# Redesigning an antibody Fv against an ATP-dependent RNA helicase

The target is an ATP-dependent RNA helicase from a Gammaproteobacteria bacterium; the sequence shown may be one domain of it.

Target sequence: MNRRTATVAQTATTTPDLIRNRVALLIRHYLSTRSPAIAASVVRHIEQLCDHPEFDGDSEERCMYLRLRRHWRWLSIAPTELRSHV

Starting design, an antibody Fv (H: is the heavy chain, L: the light chain, each numbered sequentially): VH: QVQLQQPGAELVKPGASVKLSCKASGYTSTSYEIHWVKQRPGRGLEWIGRIVLKSGKTAYNEKFKSKATLTVDKPSSTAYMALSSLTSADSAVYYCARLTSGKSLAFDYWGQGTTLTVSS VL: QAVVTQESALTTSPGETVTLTCRSSTGAVADRYIPNWVQEKPDHLFTGLIGGLGKRVPGVPARFSGSLIGDKAALTITGGQTEDEAIYFCALTYGALHVFGGGTKLTVL

Predicted structure:
Amino acid sequence: MNRRTATVAQTATTTPDLIRNRVALLIRHYLSTRSPAIAASVVRHIEQLCDHPEFDGDSEERCMYLRLRRHWRWLSIAPTELRSHV
Amino acid sequence: QVQLQQPGAELVKPGASVKLSCKASGYTSTSYEIHWVKQRPGRGLEWIGRIVLKSGKTAYNEKFKSKATLTVDKPSSTAYMALSSLTSADSAVYYCARLTSGKSLAFDYWGQGTTLTVSS
Amino acid sequence: QAVVTQESALTTSPGETVTLTCRSSTGAVADRYIPNWVQEKPDHLFTGLIGGLGKRVPGVPARFSGSLIGDKAALTITGGQTEDEAIYFCALTYGALHVFGGGTKLTVL
Repeated sequence: MNRRTATVAQTATTTPDLIRNRVALLIRHYLSTRSPAIAASVVRHIEQLCDHPEFDGDSEERCMYLRLRRHWRWLSIAPTELRSHV
Repeated sequence: QVQLQQPGAELVKPGASVKLSCKASGYTSTSYEIHWVKQRPGRGLEWIGRIVLKSGKTAYNEKFKSKATLTVDKPSSTAYMALSSLTSADSAVYYCARLTSGKSLAFDYWGQGTTLTVSS
Repeated sequence: QAVVTQESALTTSPGETVTLTCRSSTGAVADRYIPNWVQEKPDHLFTGLIGGLGKRVPGVPARFSGSLIGDKAALTITGGQTEDEAIYFCALTYGALHVFGGGTKLTVL
């Protein structure tokens, strides 16, 4: 009860490394599905990472994620035909 | 309140080296990344390089790779820039600036600048 | 090496809207760079204005906004004030590297 229930109730304790991994997995999942919902999830996870209190990424890593967010934001709202050219 | 303290002036001879300091104070838990910028009249701003305080990781403008060396002393929260083989072209005001944490990526706080004069 | 180009000077009046631009010699800003805006007031007083994603530095007035327009970054001052007379630098960030523009001198008459 204790550790498992506390872990489920405290999603804010997700580590930056776990979020980095989820972004990578979601991007690979998008390539097979072309789902705008998956693209939106990529954006949300990038934002979660950049706002994470323990995120220790330097300006280079932060710049990469901000540029990545711009691209994936476009994919989350673009017409279906344009999304197939990722 | 975050402050970046720099000496106001340095006078050095050509061929010598100088080590400029940038002491950070007032930090509460933000990441440390100190950037160095050169300003000459009529030439705008030139980015020299940056150092990540926590890791000591550096990045340099290729133009300055053989001129500048960035170091940090973590206990004193002081960043240093050593400039070597000084010439009159190195006479300038040199600023340190902090890059903000998170997704803003802004140069929010700047030192007052050190005026370096290279004169025979 | 990228050259970052800004207008050398612009003139506006109190209450008017003015837009400063910033472009790179090495492609559209939206494709490669994260823009950053800095204000220089007399006696080398530098302060940050706008960071990545157009986010204002805390304490910066709401009249300042950052955007991407065409292939350029833009700083817009909506309803400019006499105290906004300053030099405005853009910096374009790519990876760990930064390149400053030459600065735009804004005069408010």

Every structure, contact and ranking below is computed from modelled complexes, not measured, so each statement about binding is a prediction.

Round 1. The replacement is H:G102P, in CDR-H3. It ranks level with the working design (the best so far, here the starting design), which stays as it was. In the model, H:G102 only grazes the target's C50 and R62. Proline's backbone forms a hydrogen bond to R62 instead. Proline is larger and stiffer than glycine, but one extra bond at the edge of the contact seems to shift the predicted balance very little.

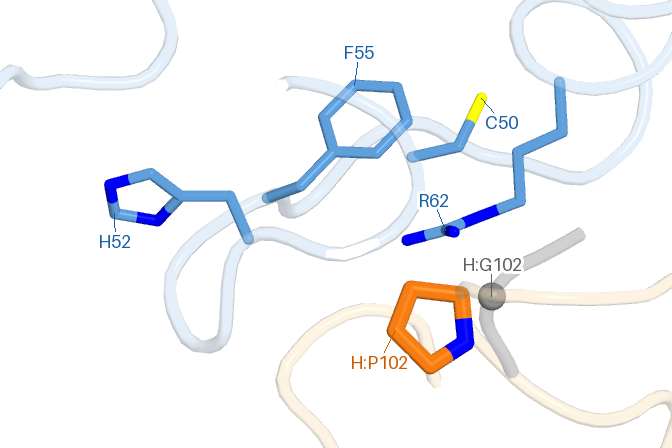
Close-up of H:G102P with target residues C50, H52, F55 and R62; the old side chain is gray, the new one orange and the target blue. In every panel, a dashed line is a polar contact in that particular model; the text counts only contacts that most of the models share.

Round 2. Four replacements go in together: H:S31Y/H:E33H in CDR-H1, L:Y33D in CDR-L1 and L:Y94Q in CDR-L3. The combination ranks lower, and the working design is kept. Before the change, H:E33 hydrogen-bonds through its side chain to S59 and to that residue's backbone, and also rests against it. L:Y33 makes a backbone hydrogen bond to R70, L:Y94 lies against R67, and H:S31 has no lasting contact. The model does not settle on a reliable placement for the variant, so its new contacts cannot be read. Losing the negative charge of H:E33 may contribute, but four simultaneous changes cannot be told apart.

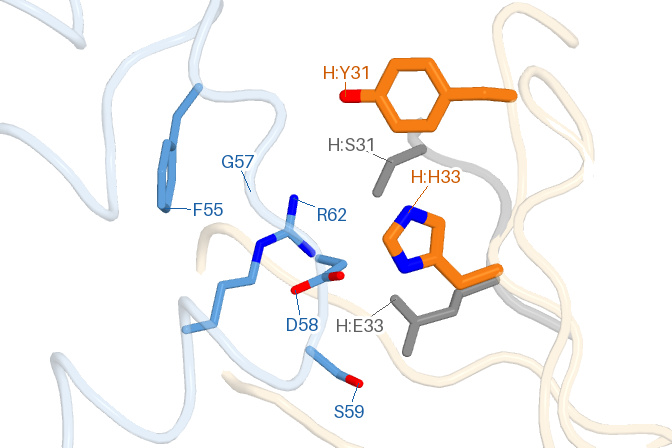
Close-up of H:S31Y and H:E33H, the variant laid onto the earlier design's pose, with target residues F55, G57, D58, S59 and R62.

Round 3. L:Y33R, in CDR-L1, is the only replacement. The result is a tie, so the working design does not change. The tyrosine's backbone hydrogen bond to R70 disappears, the arginine finds no stable partner, and the whole binder shifts. H:K57 loses its salt bridge with D58, H:K103 no longer rests on D51, and L:A30 loses its own backbone bond to R70. In exchange, H:E33 and H:V52 both pack against D58, and H:K54 forms a salt bridge with the target's E54. The gains and losses plausibly offset each other. Arginine also brings positive charge towards a stretch of the target already rich in arginine.

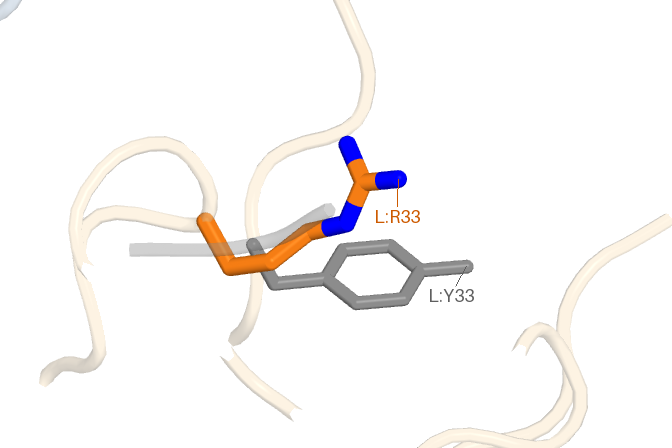
Close-up of L:Y33R, the old binder laid onto the new pose; no target residue is close enough to be drawn.

Round 4. H:L105D puts an acid in CDR-H3 where there was a greasy side chain. Again the ranking barely moves, and the working design stands. The leucine covers S59, C63 and L66. The aspartate gives up that nonpolar contact but forms a salt bridge with R62. Elsewhere, L:V29 gains a backbone hydrogen bond to R70, L:L53 touches C50, and L:K55 pairs with D51. A likely reading is that the new charge pairing makes up for the lost nonpolar cover.

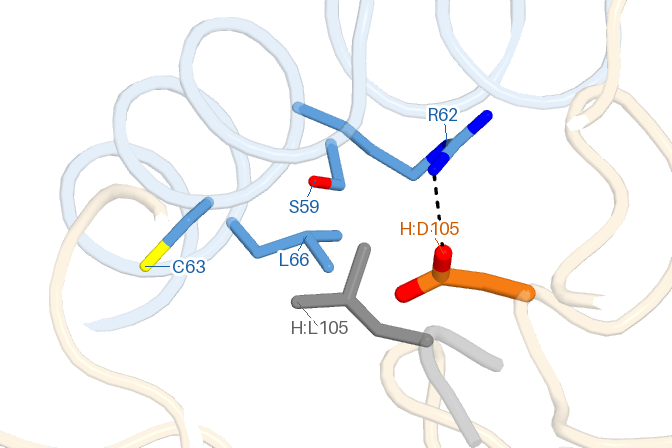
Close-up of H:L105D with target residues S59, R62, C63 and L66.

Round 5. This round combines H:V52A in CDR-H2, H:S101D/H:G102F in CDR-H3 and L:A96L in CDR-L3. Together they rank lower than the working design, which is retained. Three of these positions begin with little to lose: H:V52 lies at the fringe of D58, H:S101 near R62, and H:G102 near C50 and R62. L:A96 does more, resting on E60. No dependable placement emerges for the variant, so the contacts offer no explanation. Three of the four side chains grow, which makes crowding a possible cause, but the blame cannot be assigned to any one of them.

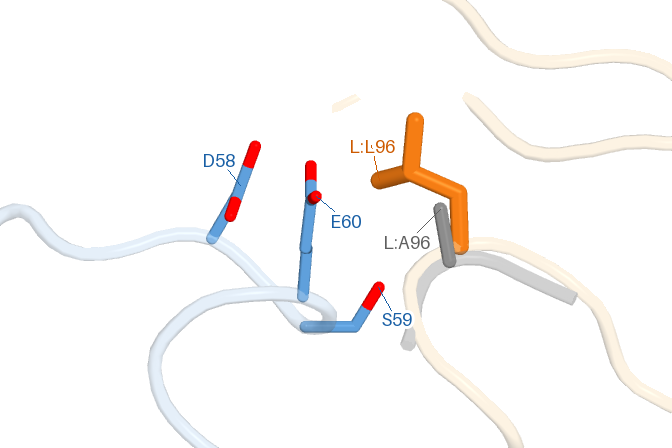
Close-up of L:A96L with target residues D58, S59 and E60.

Round 6. L:L53D, in CDR-L2, exchanges a nonpolar side chain for an acid. The variant ranks higher and becomes the working design. The contacts alone do not account for this: the leucine packs on L66, while the aspartate only skims it. The one gain is nearby, where L:I34 now also reaches C63. One inference is that a negative charge suits this side of the target, where R67, R69 and R70 cluster, even though no salt bridge appears in the model.

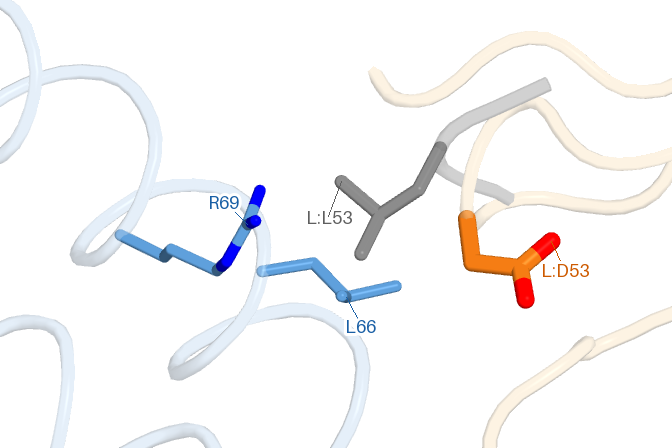
Close-up of L:L53D with target residues L66 and R69.

Round 7. The replacement is L:I34Y, in CDR-L1. It ranks far lower, so the aspartate design from round 6 remains the working design. L:I34 is a compact nonpolar side chain set against C63, L66 and the side of R67. With tyrosine there, the model no longer gives a trustworthy placement. Tyrosine is bulkier and carries a polar hydroxyl, so it probably does not fit the space that isoleucine fills.

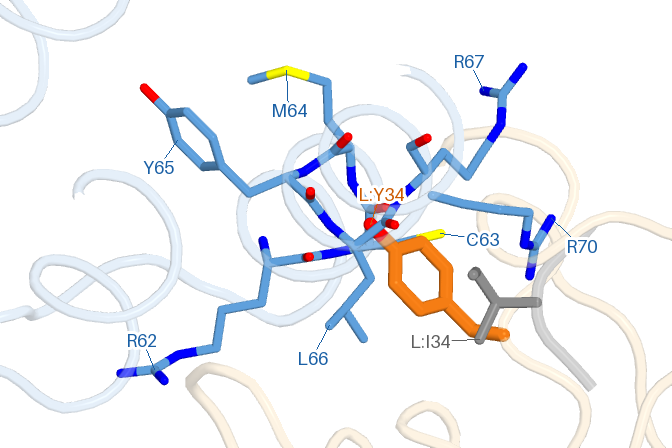
Close-up of L:I34Y, the variant laid onto the earlier design's pose, with target residues R62, C63, M64, Y65, L66, R67 and R70.

Round 8. H:K103R, in CDR-H3, keeps the positive charge but changes the group that carries it. It ranks higher and is carried forward as the working design. Lysine rests on D51 alone. Arginine spreads over E47, C50 and D51 and forms salt bridges with both acids. There are costs: the arginine lies near the like-charged R69, and H:K57 loses its salt bridge with E60. H:E33, meanwhile, is no longer uncomfortably close to D58. Arginine's larger charged group can engage two acids at once, which is the likely source of the predicted gain.

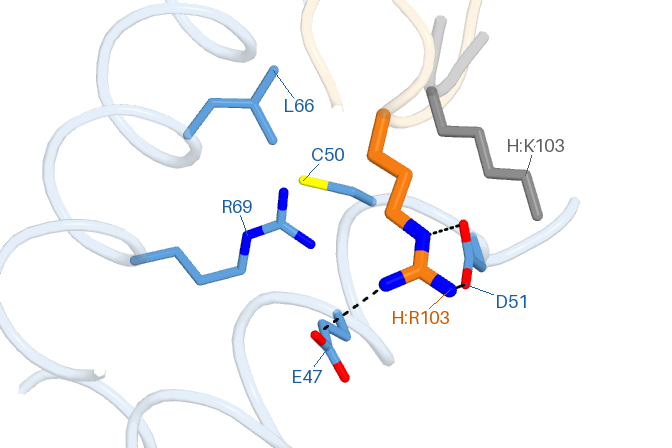
Close-up of H:K103R with target residues E47, C50, D51, L66 and R69.

Round 9. L:Y94G, in CDR-L3, removes a whole side chain. The variant ranks level, and the working design is unchanged. The tyrosine lies against R67, and glycine leaves nothing steady in its place. Since the ranking holds, the ring's contact with R67 seems to be worth little in this design.

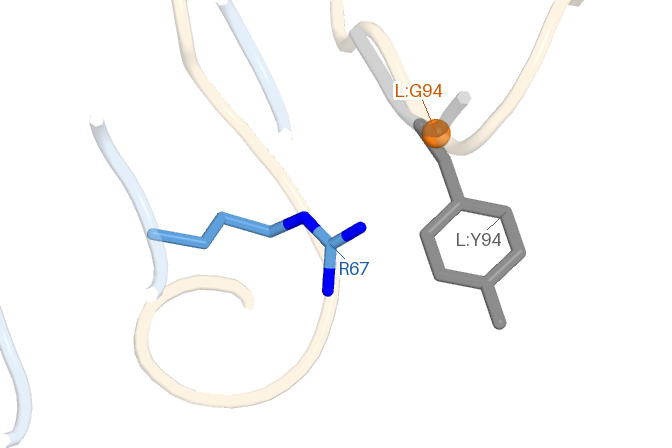
Close-up of L:Y94G with target residue R67.

Round 10. At the same position, L:Y94F keeps the ring and drops only the hydroxyl. There is no real change in rank, so the working design stays. Phenylalanine packs on R67 just as tyrosine does. The hydroxyl makes no listed contact with the target, so its loss would be expected to matter little.

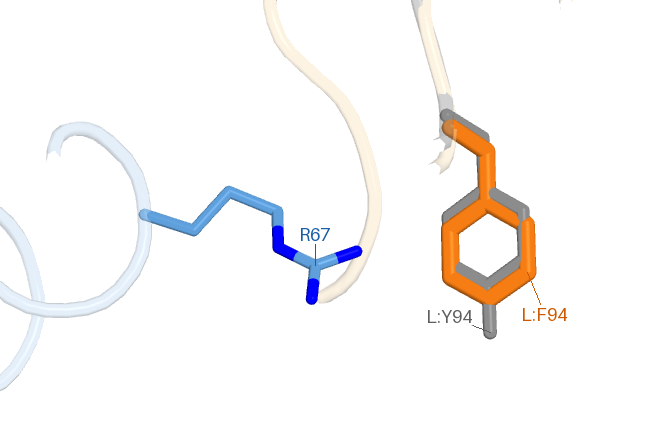
Close-up of L:Y94F with target residue R67.

Round 11. H:T100A trims a side chain in CDR-H3. The two designs come out even, and the working design is kept. Neither threonine nor alanine has a lasting contact with the target. A small change at a position facing away from the interface gives the prediction little to respond to.

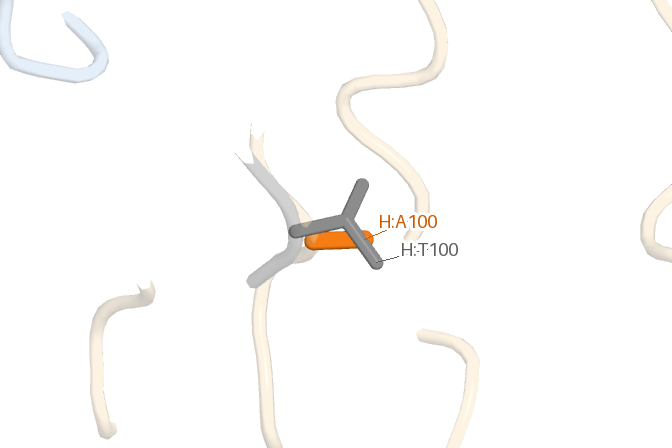
Close-up of H:T100A; no target residue is close enough to be drawn.

Round 12. Four replacements arrive together: H:T100F/H:L105M in CDR-H3, L:V29Y in CDR-L1 and L:Y94K in CDR-L3. The set ranks far lower, and the working design remains in place. H:L105 covers S59, R62, C63 and L66, but methionine keeps only R62. L:K94 loses the contact with R67, L:Y29 gives up a marginal touch on R70, and H:F100 finds nothing. The binder also shifts, and H:R103 loses E47 and C50. H:R50 gains a salt bridge with E60 and H:V52 packs on D58, while H:E33 again sits near D58, acid against acid. The lost pairing between H:R103 and E47 fits the drop, but no single replacement can be held responsible.

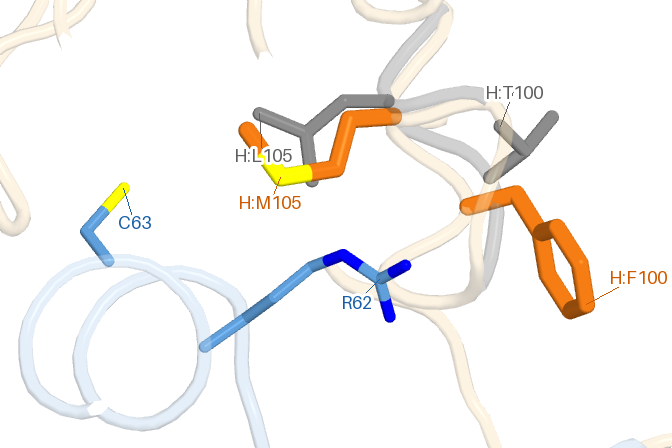
Close-up of H:L105M and H:T100F, the old binder laid onto the new pose, with target residues R62 and C63.

Round 13. H:E33S, in CDR-H1, is tested alone. It ranks far lower, and the working design keeps its glutamate. That side chain hydrogen-bonds to S59 and to its backbone, and packs against the same residue. The serine variant has no reliable modelled placement. Serine is much shorter and uncharged, so it probably cannot replace what glutamate does at S59.

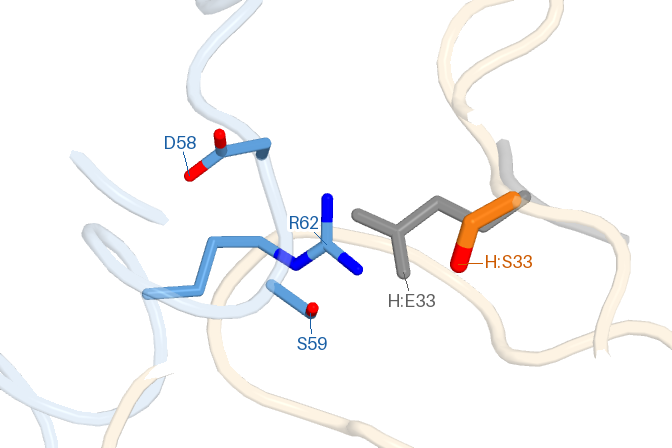
Close-up of H:E33S, the variant laid onto the earlier design's pose, with target residues D58, S59 and R62.

Round 14. The replacements are H:S31D/H:E33D in CDR-H1, H:S101T in CDR-H3 and L:Y94F in CDR-L3. The ranking falls a long way, and nothing is carried forward. H:E33D keeps the acid but shortens it, at the position that holds S59. H:S31 has no steady contact to lose, and H:S101 barely meets R62. L:Y94F made no difference alone in round 10, so it is an unlikely culprit. The variant's pose is uncertain. The shorter reach of aspartate may be part of the problem, but this combination cannot prove it.

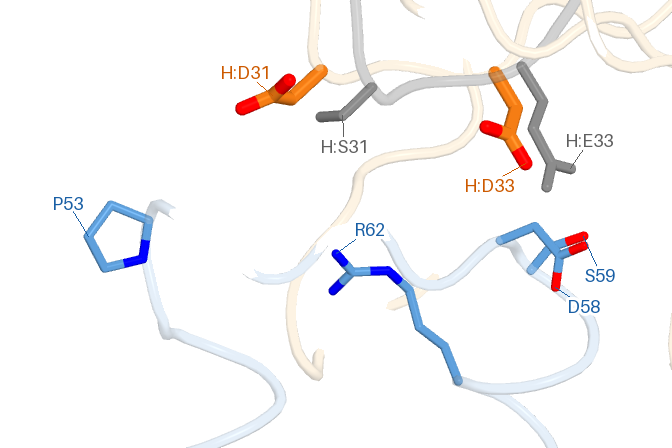
Close-up of H:E33D and H:S31D with target residues P53, D58, S59 and R62.

Round 15. H:E33N is a single replacement at the same position. It ranks far lower, leaving the working design as it was. Asparagine can still hydrogen-bond, but it is one carbon shorter than glutamate and has no charge. The model again yields no placement to rely on. Hydrogen-bonding ability alone therefore does not appear to be enough opposite S59.

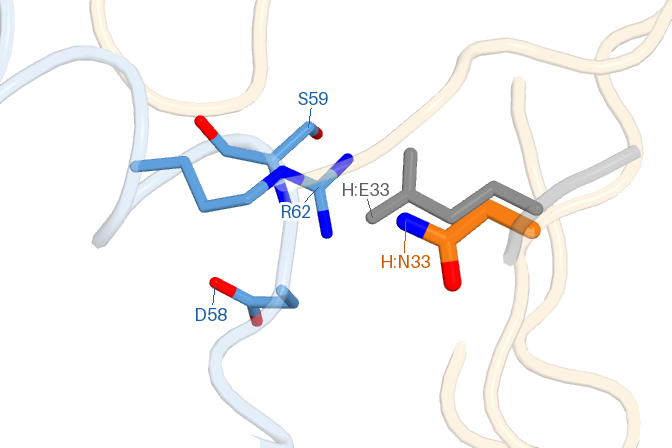
Close-up of H:E33N, the variant laid onto the earlier design's pose, with target residues D58, S59 and R62.

Round 16. L:P35W places a large aromatic ring in CDR-L1. The variant ranks lower, and the working design is retained. L:P35 only brushes R70, and the tryptophan makes no lasting contact at all. The contacts hardly explain the fall. Perhaps the added bulk disturbs the loop without earning anything from the target.

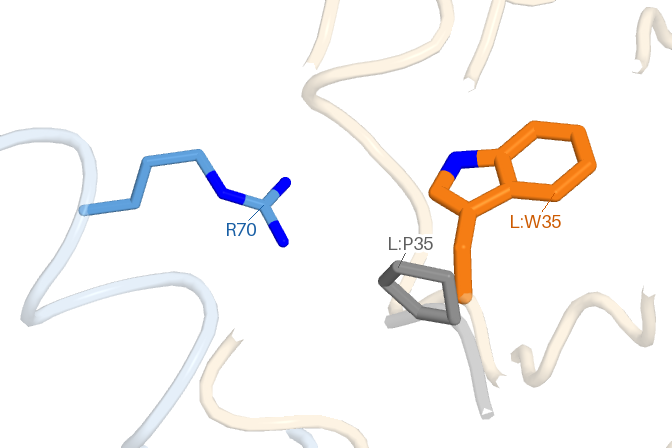
Close-up of L:P35W with target residue R70.

Round 17. The replacements are H:S55N in CDR-H2, H:S101L in CDR-H3 and L:T93F/L:Y94D in CDR-L3. Together they rank higher and form the new working design. H:S101 had only a faint touch on R62, whereas leucine packs on D58, S59 and R62. L:T93 sat on C63, and phenylalanine covers S59 as well. L:D94 replaces the tyrosine's packing with a backbone hydrogen bond to R67. H:N55, like the serine before it, has no steady contact. H:R103 no longer packs on C50, nor L:A96 on E60. Greater nonpolar cover around S59 and C63 is a plausible reason, though the credit belongs to the set.

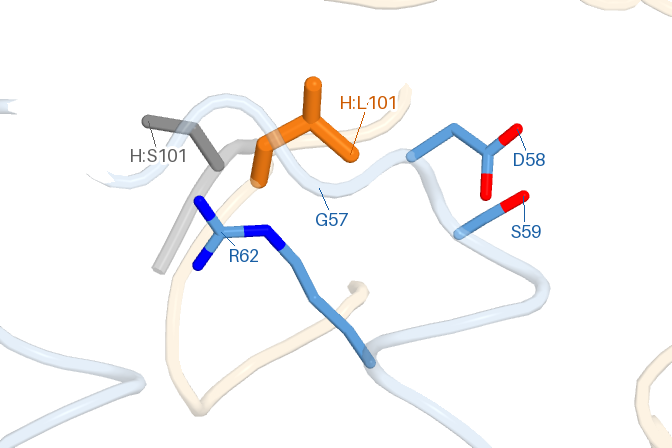
Close-up of H:S101L with target residues G57, D58, S59 and R62.

The round 17 design is the overall best, and it is predicted to rank far higher than the starting design. Confidence in its modelled interface is moderate.

Final design: VH: QVQLQQPGAELVKPGASVKLSCKASGYTSTSYEIHWVKQRPGRGLEWIGRIVLKNGKTAYNEKFKSKATLTVDKPSSTAYMALSSLTSADSAVYYCARLTLGRSLAFDYWGQGTTLTVSS VL: QAVVTQESALTTSPGETVTLTCRSSTGAVADRYIPNWVQEKPDHLFTGLIGGDGKRVPGVPARFSGSLIGDKAALTITGGQTEDEAIYFCALFDGALHVFGGGTKLTVL

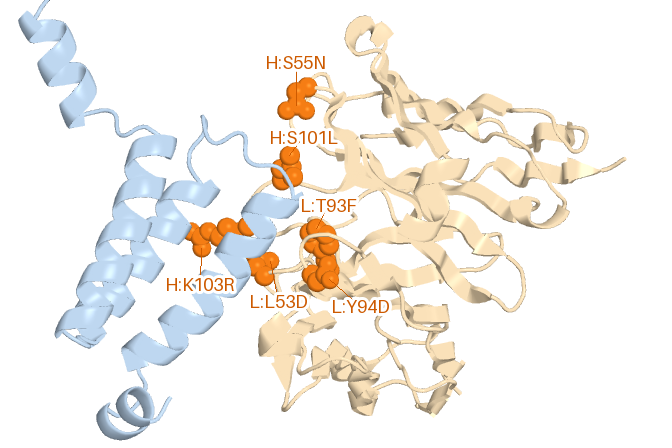
The whole final complex, target in pale blue and binder in pale orange, with the side chains that differ from the start as orange spheres.

What this target wants from a binder

The predictions favor a binder that matches a mixed surface: acids at E47, D51 and D58, arginines at R62, R67 and R70, and a small nonpolar patch at C63 and L66.

Position H:33 is the least forgiving. It favors glutamate: serine and asparagine each rank far lower alone, and histidine and aspartate appear only in combinations that fall. At H:103 a long positive side chain suits E47 and D51, with arginine ahead of lysine. H:R50 and H:K57 supply positive charge opposite D58 in the final model, though neither was varied.

L:34 favors compact, nonpolar isoleucine over tyrosine. H:105 is more flexible, since leucine and aspartate rank level by different routes; methionine was seen only in a set that fell. L:53 favors an acid over leucine, for reasons the contacts leave open.

Leucine at H:101 and phenylalanine at L:93 look promising, but were tested only together with other changes. L:94 tolerates losing its ring. Aspartate there belongs to a set that rose, while lysine, which would bring positive charge towards R67, belongs to one that fell.

The predictions advise against shortening or neutralizing H:E33, enlarging L:I34, or adding tryptophan at L:35. Small changes at H:100 and H:102 are expected to matter little.